Target: DUF465 domain-containing protein from Hyphomonadaceae.

Target sequence: MDGTHFDFDETTRQLQARLDQLEAEHRLLDEQVTAQQMAGADMITLQRLKREKLRLKDEISRVRGLIRPDIIA
Starting nanobody, the first running best: QVQLQESGGGLVQAGGSLRLSCAASGNIDIIFRMGWYRQAPGKEREFVAAIRLLGRTEYADSVKGRFTISRDNAKNTVYLQMNSLKPEDTAVYYCASNSGDYWGQGTQVTVSS

Predicted structure:
């Protein structure tokens, strides 16, 4: 035993919990973008919110790939 | 259109504790992340800790286990509990919202040896 002990079930649970939280954050941010658009928020404010939505979408994709790796790339 | 006000800085002996506060006002509906940064004299501003809408936290490696960020949504205020303070923690601490879109004026933290 090299002193390393790995729990595959716990790692998957941690990734799924992170994915669930990221998806919830993305939904809330999407609602904020819509509300700010309807309220007439300025372009810089909207651009910053939409950019963060994209960062969340990219992170969601990365975490999903760690749960179910894509063999094509 | 977001105003941030820090408080709670001061002078403390090494090994001591301080709690910083950052109250947000204005258009708080656009805030998705609140964070703390610090800048020591002659150094670049560096990230310390952040908390997101649903409570997900992030910490710089240098403060993990010593600092805890938390939030009171009713007061639109985030807190930084700083324990086991070291002289290298001496800096002006800044509150910032989102990705650095809005900044407070800063609060001085001085840790004496």
């Amino acid at each position: 035993m090299d002193g390393t002990h790995f729990d595959f079930d716990e790692t998957t649970r941690q990734l799924q919990a992170r994915l669930d939280q990221l998806e919830a954050e993305h939904r809330l941010l999407d609602e904020q973008v819509t509300a700010q658009q309807m309220a007439g928020a300025d372009m810089i404010t909207l651009q910053r919110l939409k950019r963060e939505k994209l960062r969340l979408k990219d992170e969601i994709s990365r975490v999903r790939g760690l749960i179910r790796p894509d063999i094509i790339a | 259109q977001v105003q941030l006000q820090e408080s709670g800085g001061g002078l403390v002996q090494a090994g001591g504790s301080l709690r910083l506060s950052c109250a947000a006002s204005g258009n708080i509906d656009i805030i998705f992340r609140m964070g703390w940064y610090r800048q020591a004299p002659g150094k670049e501003r560096e990230f310390v800790a952040a908390i997101r809408l649903l409570g997900r936290t992030e910490y710089a490696d240098s403060v993990k286990g010593r600092f805890t960020i938390s939030r009171d949504n009713a007061k639109n205020t985030v807190y930084l509990q700083m324990n086991s303070l070291k002289p290298e923690d001496t800096a002006v601490y800044y509150c910032a919202s989102n990705s650095g879109d809005y900044w407070g004026q800063g609060t001085q933290v001085t840790v004496s040896s």

Everything reported below, structures and effects alike, was computed with a structural model and never measured, so treat it as likely but unverified.

## Trial 1: L53P + L54V + S99P

This variant changed two neighbours in the binder's CDR2 and one residue in CDR3. L53 only grazed the target's L28, while L54 packed against the target's A24, E25 and L28. S99 hydrogen-bonded to the target's R55. Relative to the running best, L53P + L54V + S99P was predicted to make the binder a much poorer binder of the target. The model settled on no trustworthy placement, so there were no new contacts to read. Two prolines, which stiffen a backbone, may have disturbed both loops, but the three mutations could not be separated. The starting design remained the running best.

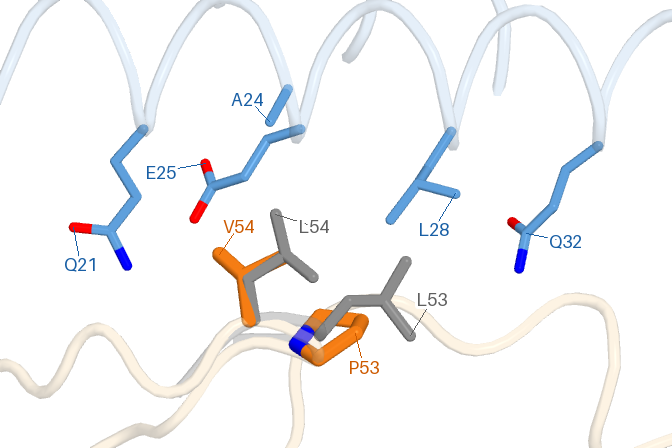
Close-up of L53P and L54V laid onto the earlier design's pose, with old side chains in gray, new ones in orange and the target's Q21, A24, E25, L28 and Q32 in blue. Here and below, any dashes link polar atoms that lie close in one sampled model; the description keeps to bonds found in a majority of the models.

## Trial 2: I31D

I31 sits in the binder's CDR1, where it made only slight contact with the target's Q32. The mutation replaced an apolar side chain with a negatively charged one. For binding to the target, I31D was predicted to be strongly detrimental, and again no reliable pose emerged. So slight a contact does not explain so large a drop. One possibility is that a charge was poorly tolerated where a greasy side chain had been. The running best was unchanged.

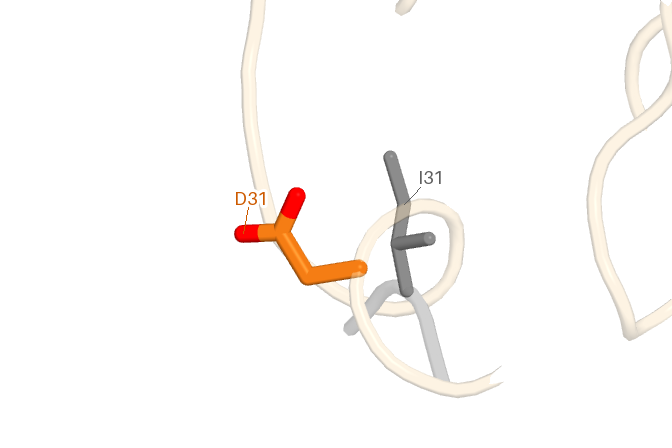
Close-up of I31D laid onto the earlier design's pose, with no target residue close enough to be drawn.

## Trial 3: R52N + L53T + L54K

All three mutations fell in the binder's CDR2. R52 packed on the target's E25 and formed salt bridges with the target's E25 and E52. L53 lightly touched the target's L28, and L54 packed on the target's A24, E25 and L28. With R52N + L53T + L54K, the overall complex was predicted to be much more loosely bound. The model gave no dependable pose. The variant made this stretch more polar throughout, which probably cost apolar packing around the target's A24 and L28, though no single mutation can be blamed. The starting design stayed in place.

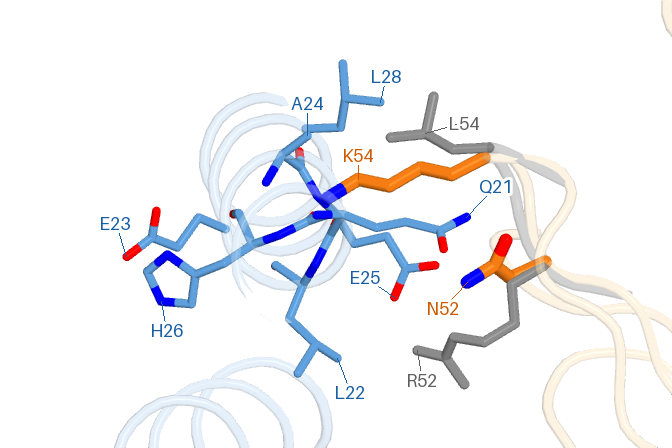
Close-up of R52N and L54K laid onto the earlier design's pose, with the target's Q21, L22, E23, A24, E25, H26 and L28.

## Trial 4: D29G

D29, in the binder's CDR1, held the target's Q32 through a hydrogen bond from its backbone. Its side chain had no listed contact. Relative to the running best, D29G was predicted to make the binder a much poorer binder of the target, without a pose that could be trusted. Glycine still has a backbone, so the lost side chain does not directly explain the result. Glycine's extra flexibility may have unsettled the loop. The running best did not change.

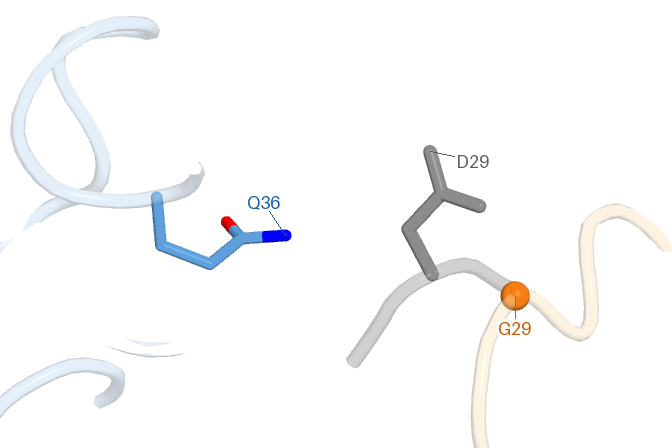
Close-up of D29G, with the target's Q36.

## Trial 5: F32N + R52E + D101E

This variant touched all three binding loops. In CDR1, F32 packed on the target's L29, L49 and E52. In CDR2, R52 packed on the target's E25 and made salt bridges with the target's E25 and E52. In CDR3, D101 packed on and formed a salt bridge with the target's R48. For binding to the target, F32N + R52E + D101E was predicted to be strongly detrimental, and the model found no convincing pose. R52E would have set a negative charge near two target glutamates, so repulsion is a likely contributor. The separate effects remain unknown, and the starting design was kept.

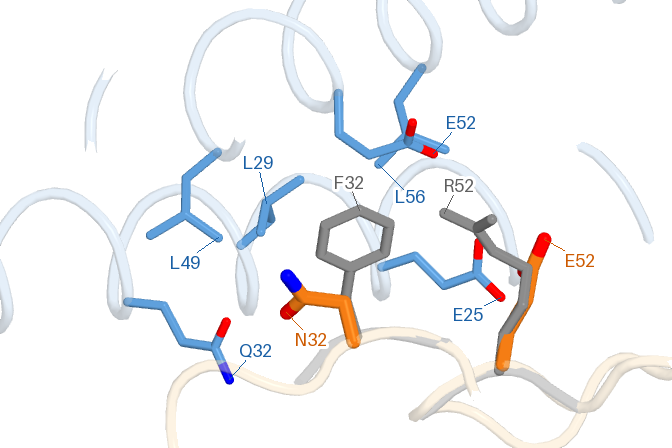
Close-up of F32N and R52E laid onto the earlier design's pose, with the target's E25, L29, Q32, L49, E52 and L56.

## Trial 6: L53I

This mutation exchanged one apolar side chain for another of the same size in the binder's CDR2. L53 had only skimmed the target's L28. With L53I, the overall complex was predicted to be more tightly bound, a plain improvement. I53 packed on the target's E25. Elsewhere, the binder's N27 gained a hydrogen bond to the target's Q36, F32 exchanged packing on the target's L49 for L28, and N98 packed on the target's E52. The backbone bond from D29 to the target's Q32 and the salt bridge from R52 to the target's E52 were lost. These mixed changes do not clearly explain the gain. The variant with I53 became the running best.

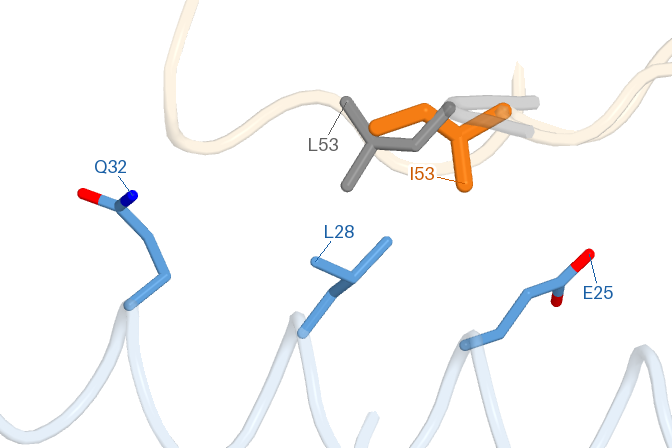
Close-up of L53I, with the target's E25, L28 and Q32.

## Trial 7: S99R

In the running best, S99 of the binder's CDR3 hydrogen-bonded to the target's E52 through both backbone and side chain. Its side chain also hydrogen-bonded to the target's R55, on which it packed. Relative to the running best, S99R was predicted to make the binder a much poorer binder of the target. No firm pose came out. A positive charge here could attract the target's E52 but repel its R55, so the contacts alone do not settle the cause. The running best kept S99.

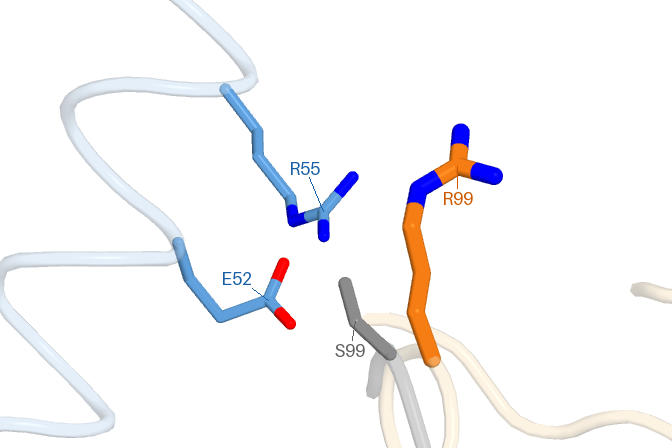
Close-up of S99R laid onto the earlier design's pose, with the target's E52 and R55.

## Trial 8: D29S + R56L + S99R

Here S99R was combined with one mutation in CDR1 and one in CDR2. D29 lightly touched the target's Q32 and Q36. R56 packed on the target's R18 despite their like charges. S99 had the contacts with the target's E52 and R55 described in the previous trial. For binding to the target, D29S + R56L + S99R was predicted to be strongly beneficial.

The binder shifted on the target. S29 made a backbone hydrogen bond to the target's Q32 and a side-chain one to Q36. L56 packed on the target's Q21, L22 and E25. R99 formed a salt bridge with the target's E52 and packed on R55 despite the like charge. The binder's I31 gained a backbone hydrogen bond to the target's Q32, and F32 packed on the target's L49 and E52. N27's bond to the target's Q36 and some packing by I30 and F32 disappeared. Replacing R56 removed a clash of like charges and likely favoured apolar packing, but the gain belongs to the combination. The variant became the running best.

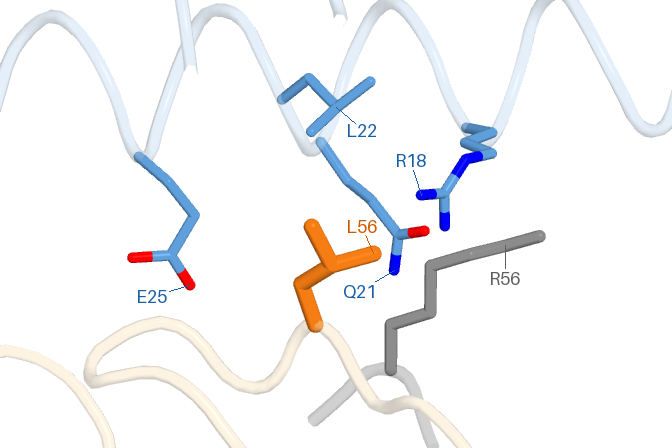
Close-up of R56L, with the target's R18, Q21, L22 and E25.

## Trial 9: R99Q

This mutation isolated CDR3 position 99 in the new running best. R99 formed a salt bridge with the target's E52 and packed on the target's R55. With R99Q, the overall complex was predicted to be more loosely bound, a plain loss. Q99 hydrogen-bonded to the target's E52 and packed on both E52 and R55. Since much of the contact survived, the missing positive charge opposite E52 is the likely reason. R99 stayed in the running best.

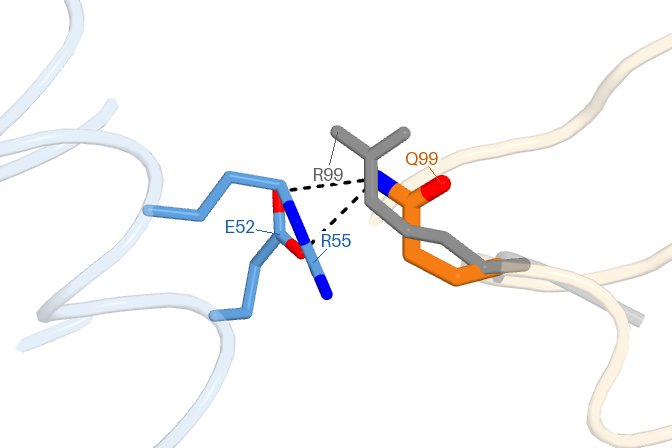
Close-up of R99Q, with the target's E52 and R55.

## Trial 10: I53L + L56Y + R99E

In the binder's CDR2, I53 packed on the target's L28, and L56 on the target's Q21, L22 and E25. In CDR3, R99 paired with the target's E52 and packed on R55. Relative to the running best, I53L + L56Y + R99E was predicted to make the binder a much poorer binder of the target. L53 packed on the target's E25 and L28, but Y56 kept only Q21. E99 faced the target's E52 with a like charge, a probable source of repulsion. Backbone hydrogen bonds from the binder's I31 to the target's Q32 and from L54 to E25 were also lost, as was R52's packing on the target's L56. The shares of the three mutations are unresolved. The running best stood.

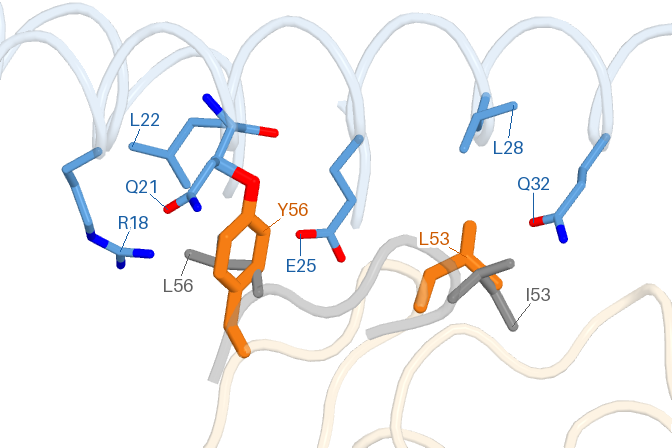
Close-up of I53L and L56Y, with the target's R18, Q21, L22, E25, L28 and Q32.

## Trial 11: S29T + G55H + L56Y

S29 in the binder's CDR1 bonded to the target's Q32 through its backbone and Q36 through its side chain. In CDR2, G55 made a backbone hydrogen bond to the target's E25, while L56 packed on the target's Q21, L22 and E25. For binding to the target, S29T + G55H + L56Y was predicted to be strongly detrimental.

T29 preserved both bonds. H55 had only a loose contact with the target's Q21, and Y56 packed on R18 and Q21 and hydrogen-bonded to R18. The binder's L54 exchanged its backbone bond to the target's E25 for one to Q21. I31's backbone bond to the target's Q32 and R52's packing on the target's L56 were lost. The bulkier side chains at 55 and 56 may have displaced this loop, but they were not tested apart. The running best was retained.

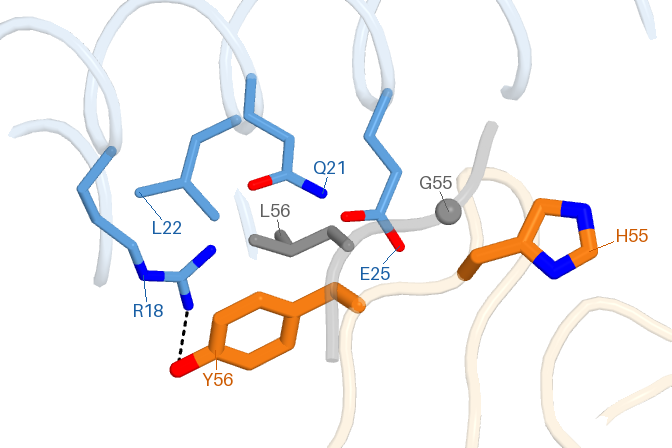
Close-up of G55H and L56Y, with the target's R18, Q21, L22 and E25.

## Trial 12: R52Y

R52 in the binder's CDR2 packed on the target's E25, E52 and L56, with a salt bridge to E52. The mutation removed its charge and introduced an aromatic ring. With R52Y, the overall complex was predicted to be more tightly bound, a plain gain. Y52 packed on the same three target residues and replaced the salt bridge with a hydrogen bond to E52. A likely reason is that the aromatic ring suited the apolar L56 while its hydroxyl still served E52. The variant with Y52 became the running best.

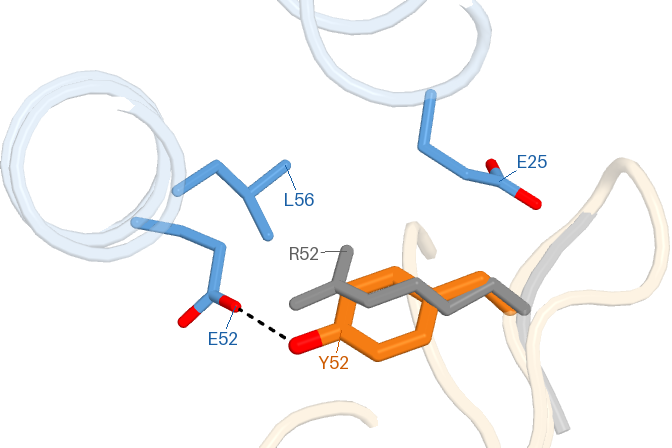
Close-up of R52Y, with the target's E25, E52 and L56.

## Trial 13: I30E + L54A + L56I

I30 in the binder's CDR1 packed on the target's T45. In CDR2, L54 packed on the target's A24, E25 and L28, and L56 on the target's R18, Q21, L22 and E25. Both leucines also made backbone hydrogen bonds to E25. Relative to the running best, I30E + L54A + L56I was predicted to make the binder a much poorer binder of the target.

E30 packed on and hydrogen-bonded to the target's T45. A54 kept the backbone bond but packed only on E25, and I56 lost only its packing on R18. Y52 no longer packed on the target's L56. Alanine's smaller side chain probably sacrificed apolar contact, although the combination hides its exact share. The running best was unchanged.

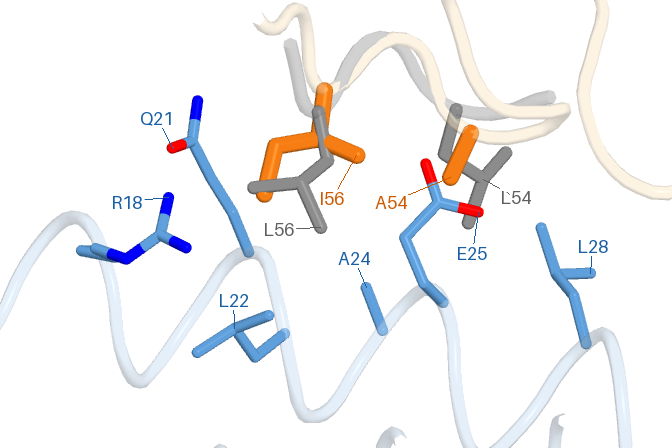
Close-up of L54A and L56I, with the target's R18, Q21, L22, A24, E25 and L28.

## Trial 14: S29G + Y52P + T57A

S29 in the binder's CDR1 made backbone hydrogen bonds to the target's Q32 and Q36, plus a side-chain bond to Q36. In CDR2, Y52 packed on the target's E25, E52 and L56 and hydrogen-bonded to E52. T57 used its backbone to hydrogen-bond to the target's R18. For binding to the target, S29G + Y52P + T57A was predicted to be strongly detrimental, with no pose clear enough to interpret. Losing tyrosine's ring and hydroxyl is a plausible cause, but the other mutations may have contributed. The running best kept all three original residues.

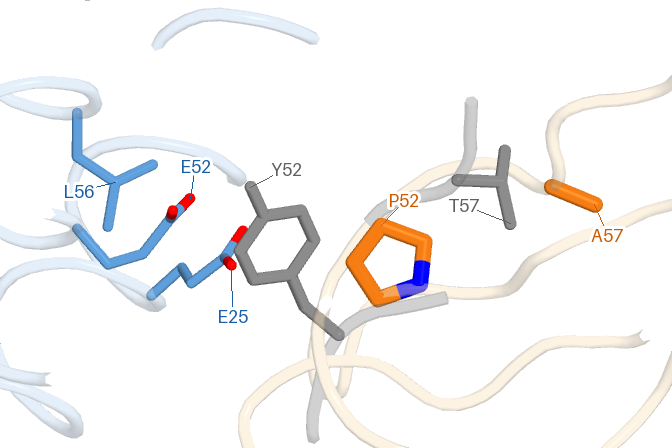
Close-up of Y52P and T57A, with the target's E25, E52 and L56.

## Trial 15: R99S

This mutation restored the starting residue at position 99 of the binder's CDR3, removing R99's salt bridge with the target's E52 and its packing on R55. With R99S, the overall complex was predicted to be much more loosely bound. S99 still hydrogen-bonded to the target's E52. However, Y52's hydrogen bond to that residue and I31's backbone bond to the target's Q32 were gone. The short, neutral serine probably could not replace arginine's charge and reach. The running best held on to R99.

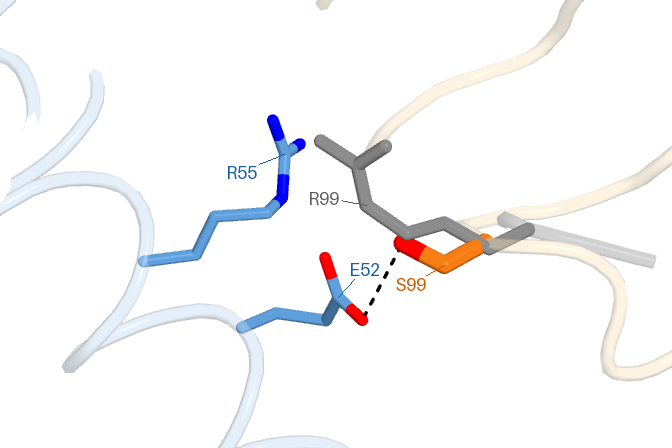
Close-up of R99S, with the target's E52 and R55.

## Trial 16: L56R

This mutation restored the starting arginine at CDR2 position 56. The binder's L56 packed on the target's R18, Q21, L22 and E25 and made a backbone hydrogen bond to E25. Relative to the running best, L56R was predicted to make the binder a poorer binder of the target, by a plain margin. R56 packed on the target's Q21, L22 and E25 and formed a salt bridge with E25, but it lay near the like-charged R18. I30 gained packing on the target's Q36. Y52 lost its hydrogen bond to the target's E52 and its packing on the target's L56, and L54 lost its backbone bond to E25. Repulsion from R18 may have outweighed the new salt bridge. The running best therefore remained as it was.

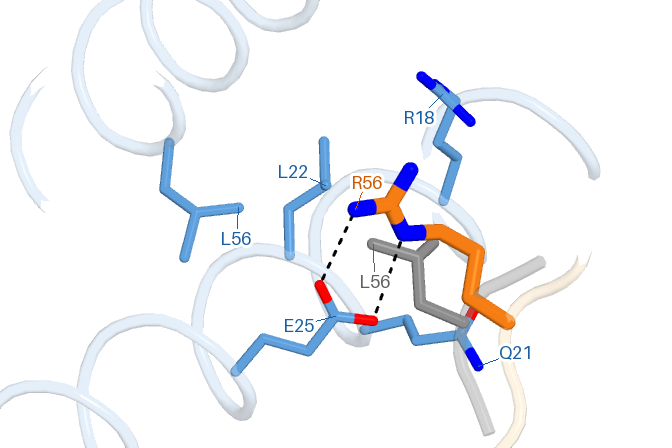
Close-up of L56R, with the target's R18, Q21, L22, E25 and L56.

## The overall best design

The best design was the trial 12 variant. It carried D29S, R52Y, L53I, R56L and S99R relative to the start, and was predicted to bind far better.

Final sequence: QVQLQESGGGLVQAGGSLRLSCAASGNISIIFRMGWYRQAPGKEREFVAAIYILGLTEYADSVKGRFTISRDNAKNTVYLQMNSLKPEDTAVYYCASNRGDYWGQGTQVTVSS

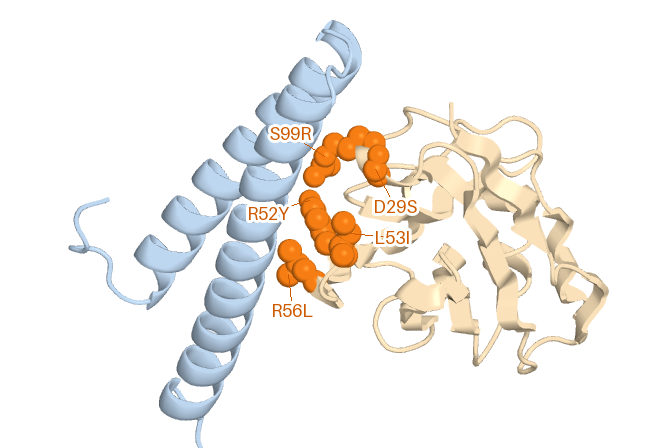
The whole final complex, with the target in pale blue, the binder in pale orange and the side chains that differ from the start as orange spheres.

## What this target wants from a binder

The predictions favor an apolar CDR2 edged with polar contacts. At 54, leucine covers the target's A24, E25 and L28; every variant that changed it fared much worse, though always alongside other mutations. At 56, leucine suits the target's Q21 and L22, and arginine was poorer when tested alone. Tyrosine at 56 appeared only in losing combinations, so its own effect is uncertain. Isoleucine at 53 was favored over leucine in the starting design.

Position 52 favors tyrosine, which can pack on the target's L56 and still hydrogen-bond to E52. Asparagine, glutamate and proline there appeared only in losing combinations.

In CDR3, position 99 favors a long, positive side chain facing the target's E52. Glutamine was worse and serine much worse. That preference depends on context, because arginine failed when introduced alone before the changes at 29 and 56. D101 pairs with the target's R48, but its importance was not isolated.

In CDR1, keep F32 against the target's L29, L49 and E52, and avoid a negative charge at 31. Serine at 29 fits the best design, while glycine failed alone in the starting design. Throughout, avoid placing negative charge near the target's E25 and E52 or positive charge near its R18, and be wary of proline in the loops. The combined trials leave those last cautions probable rather than proven.